# Mutational analysis of a minibinder against an ACT domain-containing protein

The target is an ACT domain-containing protein from a Clostridiaceae bacterium, possibly a single domain of it. The site comprises a helix, a neighbouring β-strand and their flanking loops.

Target sequence: MARQRKEPEQFYLVRADVLPEVFLKVMEVKRLLDLKLVSSVNEAVKRVGLSRSAYYKYRKAIRSTSSGTEGEMATLLIIAENLANSLPRCLDVLLEAETTIVTFHQSVPVDGLIHLLVTFRTDKMNVSMDHLIHIMTQTRGVQSVRVLISPS

Starting 77-residue minibinder: MEDIKEVKRLTFKIMIEMALSPKKEPDSFTAYLIIDEEEKRVEIVQIVVIDGKEYRKEYDIPFSELEEFYNELKALQ

All structures and effects on binding are a prediction model's estimates, presumably reasonable but not measured. Each round mutates the current lead, the best binder so far. Residues belong to the binder unless identified as the target's.

Round 1. K8H, S28Q, Y32H and L33Y are combined. In the first helix, K8 hydrogen-bonds to target T100. In the first strand, S28 grazes target H105 to S107, Y32 rests on target T103, and L33 contacts target I101 while pairing backbones with V102. Predicted binding is greatly reduced. The binder shifts, H8 loses the hydrogen bond and Y33 the pairing; either loss could contribute.

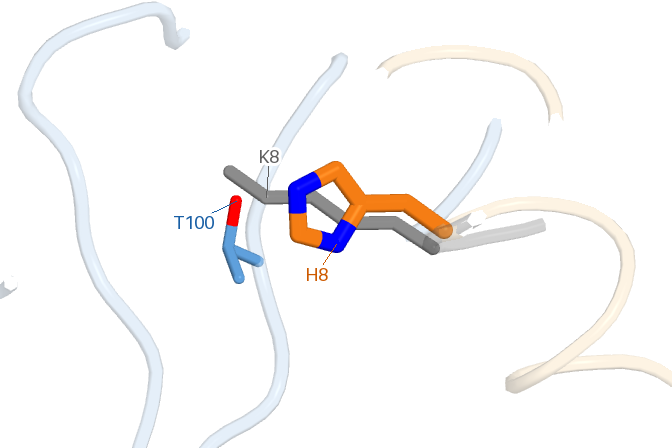
K8H beside target T100, with the old side chain gray, the new one orange and target residues blue. The close-ups each come from a single predicted structure, whose polar contacts are dashed; some don't hold up in repeat predictions, and the text doesn't count them.

Round 2. A19Y enlarges a first-helix residue with no stable target contact. The variant scores below the current lead. Y19 contacts target L87 and hydrogen-bonds to target Q106, but the binder moves and I16 loses L87, suggesting that the ring displaces existing packing.

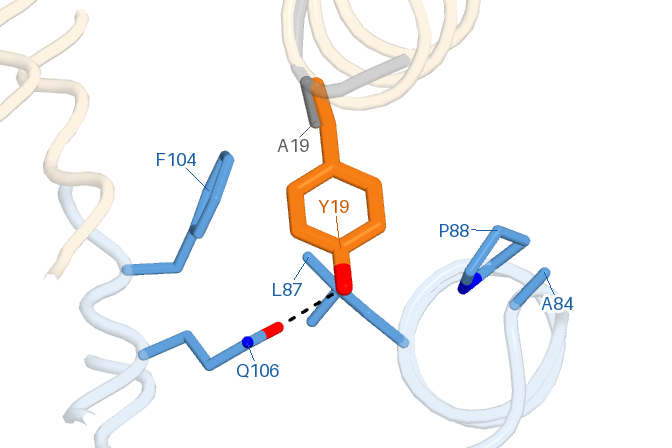
A19Y near target L87 and Q106.

Round 3. F29Y and Y32Q alter strand residues lying against target F104 and T103, respectively. Predicted binding is reduced. Both contacts survive in a shifted pose, as does the backbone bond from position 29 to target Q106, so the contacts leave the decline unexplained.

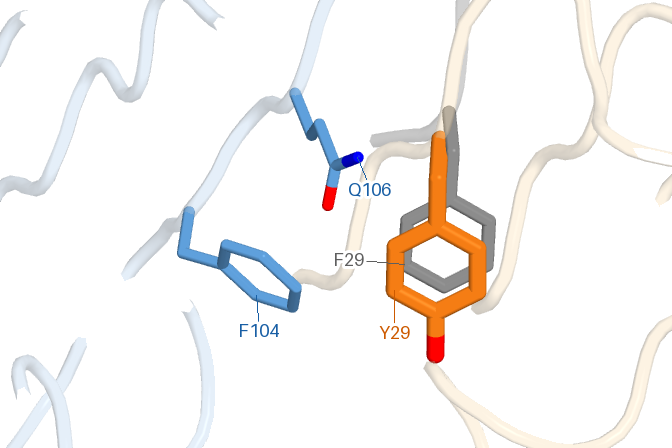
F29Y with target F104 and Q106.

Round 4. F12I changes a helix residue that only brushes target L91, and L33M changes the partner of target I101 and V102. The pair scores far below the current lead. I12 reaches target L91, L95 and I101, and M33 keeps the leucine's contacts. The pose moves, but no lost contact accounts for the result.

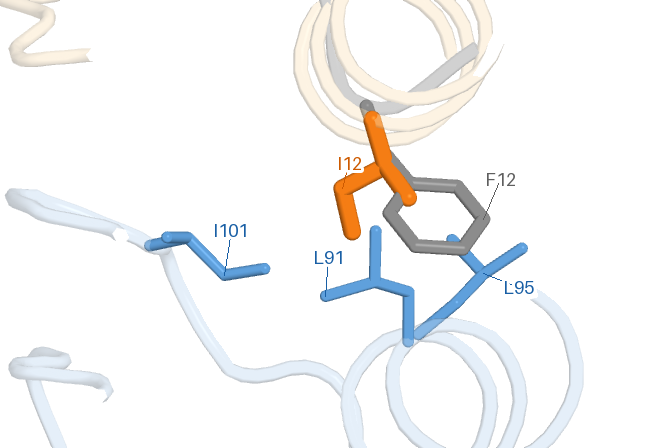
F12I among target L91, L95 and I101.

Round 5. D27E, S28T, L33Y and E68K enter together. D27 and L33 form backbone bonds with target V108 and V102, S28 lightly touches the same strand, and E68, in the second helix, has no stable contact. Predicted binding is sharply reduced. The binder cannot be placed reliably. L33Y, shared with round 1, is a suspect but is not isolated.

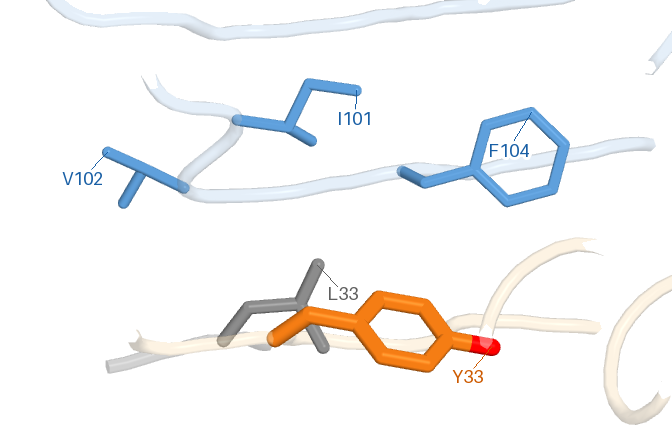
L33Y overlaid on the earlier pose, near target I101, V102 and F104.

Round 6. Y32I replaces the ring lying on target T103. Predicted binding is essentially unchanged. The binder shifts and I32 only skims target V102 and T103, implying that the ring's packing is dispensable.

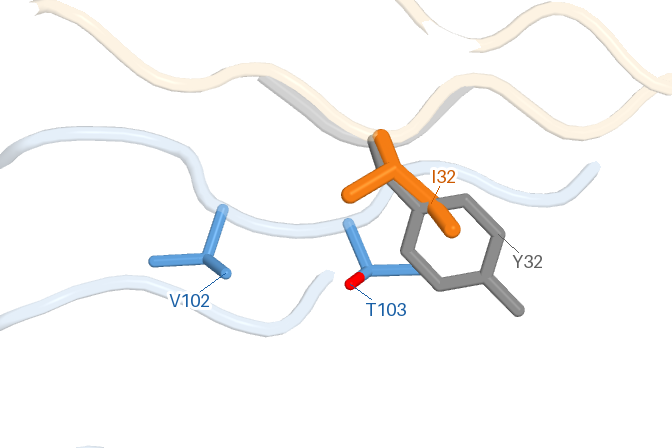
Y32I beside target V102 and T103.

Round 7. Y32F removes the hydroxyl from that same neighbour of target T103. This variant scores about level with the current lead. F32 retains the contact, so the hydroxyl appears to add little.

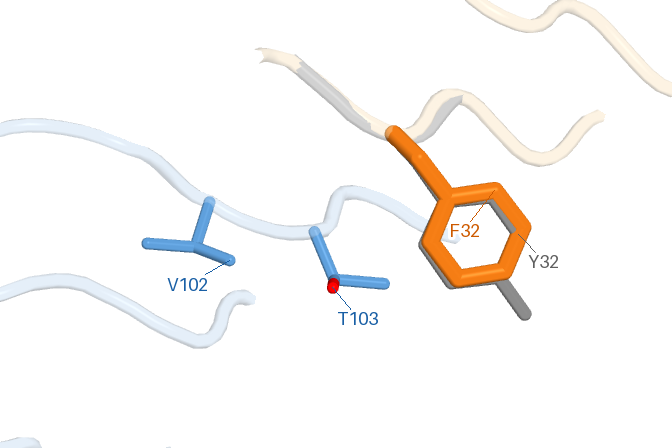
Y32F beside target V102 and T103.

Round 8. K5R and A31D alter a helix residue salt-bridged to target E98 and a strand residue backbone-bonded to target F104. Predicted binding is much reduced. Both interactions persist in a shifted pose. Placing a carboxylate beside the hydrophobic target F104 is plausibly costly, although K5R may also contribute.

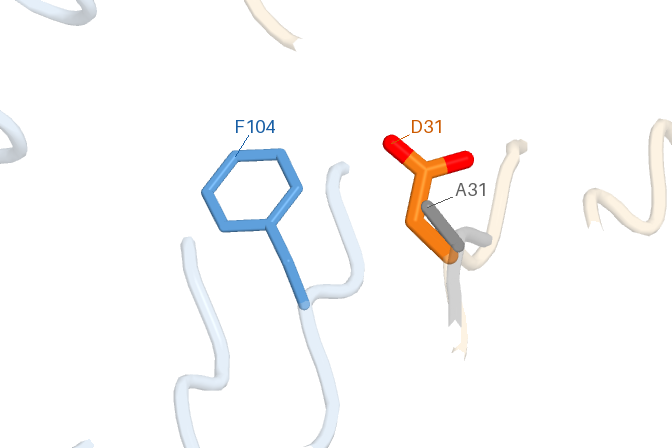
A31D next to target F104.

Round 9. F12L and E25L replace marginal contacts, F12 with target L91 and the loop residue E25 with target V108 and P109. Predicted binding is improved, and both mutations pass into the current lead. As the binder resettles, L12 meets target L95 and I101, and L25 rests on target P109. Added nonpolar packing probably helps, though neither leucine can be credited alone.

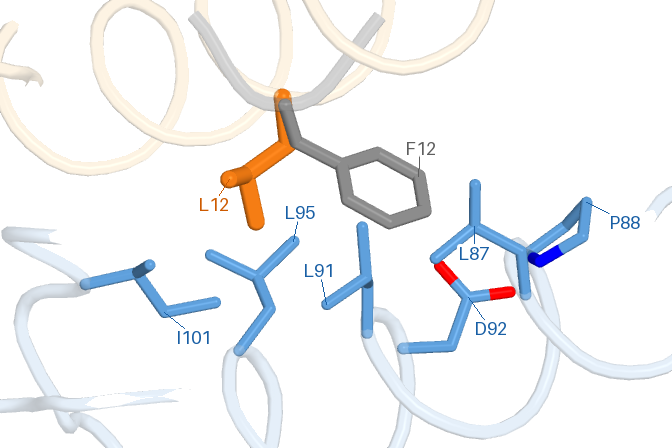
F12L with nearby target residues including L91, L95 and I101.

Round 10. F29V removes the ring that lies against target F104. The result scores far below the current lead. V29 keeps the backbone bond to target Q106 but loses F104, which A31 now contacts in a shifted pose. Lost aromatic packing, or a poor fit of the branched valine, may be responsible.

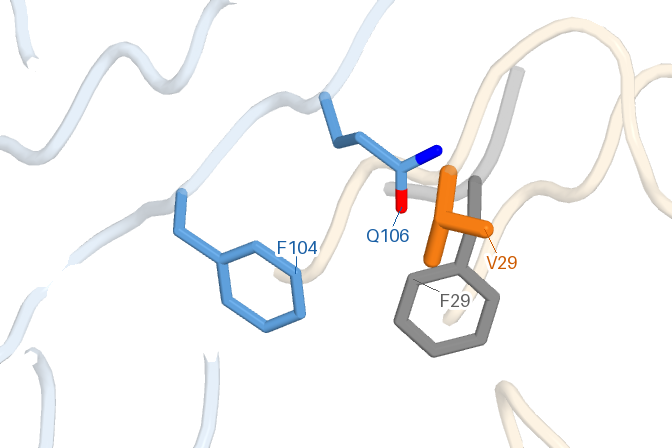
F29V with target F104 and Q106.

Round 11. Y32E replaces a tyrosine that, in the current lead, contacts target L35, K36 and T103. Predicted binding is reduced. The binder moves, leaving E32 in faint contact with target V102 and T103. Since isoleucine is tolerated in the starting design, the charge may matter more than the missing ring.

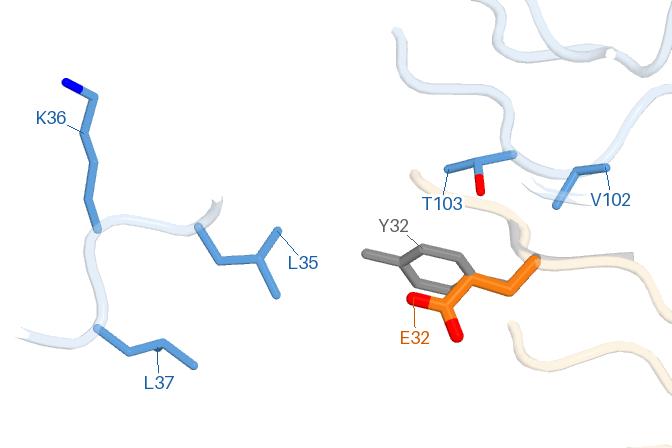
Y32E near target L35, K36 and T103.

Round 12. L20H changes a helix residue resting on target L83 and A84. Predicted binding is about the same, and the mutation is not kept. H20 has no stable contact, and M15 and I16 lose some packing. The shifted helix gains contacts with target L95 and a salt bridge from K5 to target E96, which may compensate.

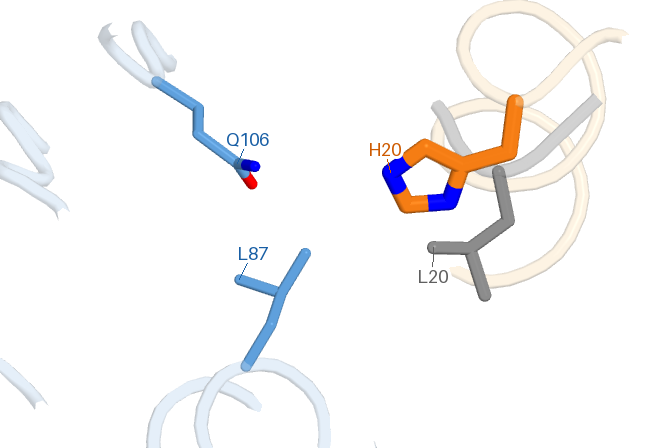
L20H with target L87 and Q106.

Round 13. M15L exchanges the helix residue that contacts target L91 and F104. It scores above the current lead and is carried forward. L15 keeps both partners, and L12 now also reaches target L91. The less flexible leucine may fit this hydrophobic surface more snugly.

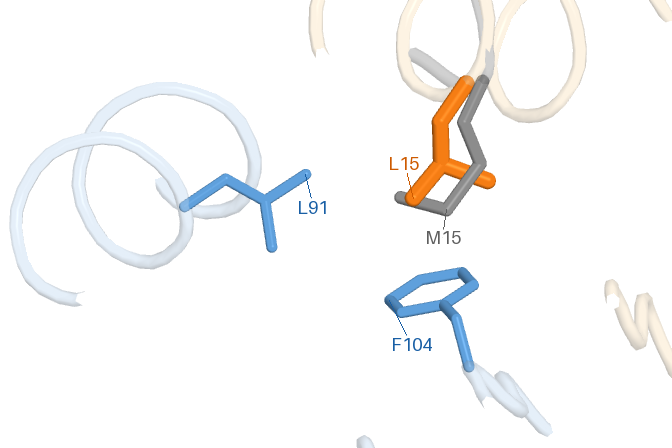
M15L beside target L91 and F104.

Round 14. I16A is paired with A19Y. I16 lies against target L87, P88 and L91, while A19 grazes target L83, L87 and F104. A large reduction in predicted binding follows. A16 retains only target P88, and although Y19 again hydrogen-bonds to target Q106, the binder shifts and L12, L20 and L25 lose former partners. The new contacts apparently cannot replace the disrupted packing.

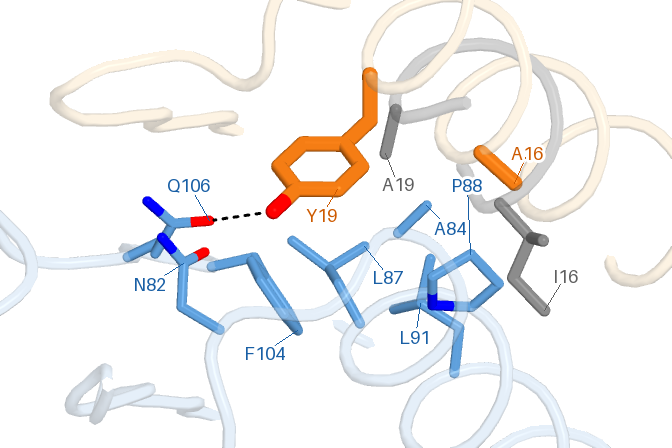
I16A and A19Y near target L87, P88, L91 and Q106.

Round 15. L12Y, F29A, E38Y and E43K are combined. L12 contacts target L91, L95 and I101, F29 contacts target F104 and Q106, and neither glutamate has a stable partner. Predicted binding is roughly unchanged, so the current lead stays. Y12 keeps the packing and hydrogen-bonds to the backbone of target T99 and I101, while A29 loses target F104 and L15 loses target L91 and F104. Gains and losses may cancel.

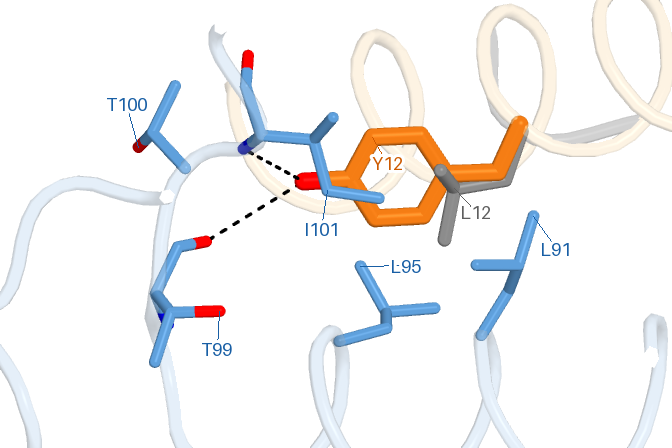
L12Y with target L91, L95, T99 and I101.

Round 16. L12Y is combined with S28T, Y32I and K57R. L12 sits against target L91, L95 and I101, S28 brushes the target strand, Y32 contacts target T103, and K57, in the third strand, has no stable contact. Predicted binding is improved, and all four are kept. Y12 adds a hydrogen bond to the backbone of target I101, T28 rests on target H105, and K5 and K8 gain contacts. Y12 plausibly helps now that F29 is retained, but its effect is not isolated.

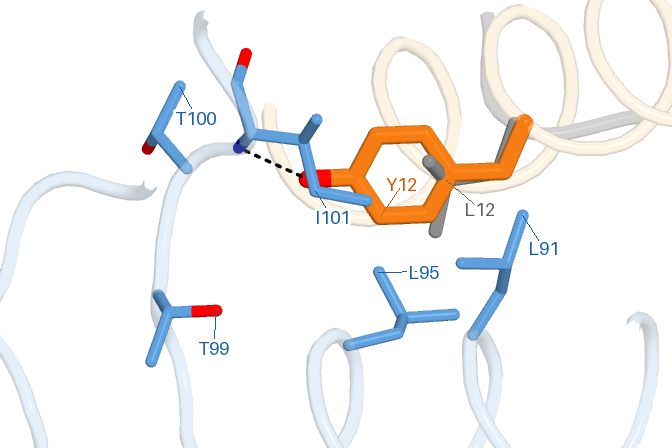
L12Y among target L91, L95 and T99 to I101.

The round 16 design is the best overall, carrying F12Y, M15L, E25L, S28T, Y32I and K57R relative to the start. Its predicted binding is greatly improved over the starting design, and its interface is modelled with confidence.

Final sequence: MEDIKEVKRLTYKILIEMALSPKKLPDTFTAILIIDEEEKRVEIVQIVVIDGKEYRREYDIPFSELEEFYNELKALQ

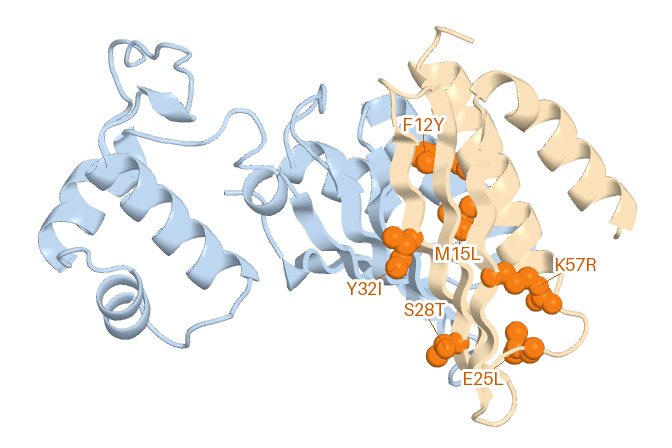
The final complex, with the target pale blue, the binder pale orange and mutated side chains as orange spheres.

The predictions favor a binder that pairs a strand with the target's strand and lays a hydrophobic helix alongside. D27, F29, A31 and L33 supply backbone bonds to target V108, Q106, F104 and V102, while T28 and T30 engage target H105. Phenylalanine is favored at 29, and position 32 accepts an aromatic residue or isoleucine. The best designs keep A31 and L33, although these are only changed alongside other positions.

On the helix, the favored pattern is leucine at 15 and isoleucine at 16, covering target L87, P88, L91 and F104, with a tyrosine at 12 that both packs and hydrogen-bonds. K5 and K8 add polar contacts, L25 in the loop covers target P109, and position 20 tolerates histidine. The predictions disfavor tyrosine at 19, valine at 29 and glutamate at 32 and, less certainly, alanine at 16, aspartate at 31 and tyrosine at 33. New contacts appear most useful when they preserve the strand pairing and the existing hydrophobic packing.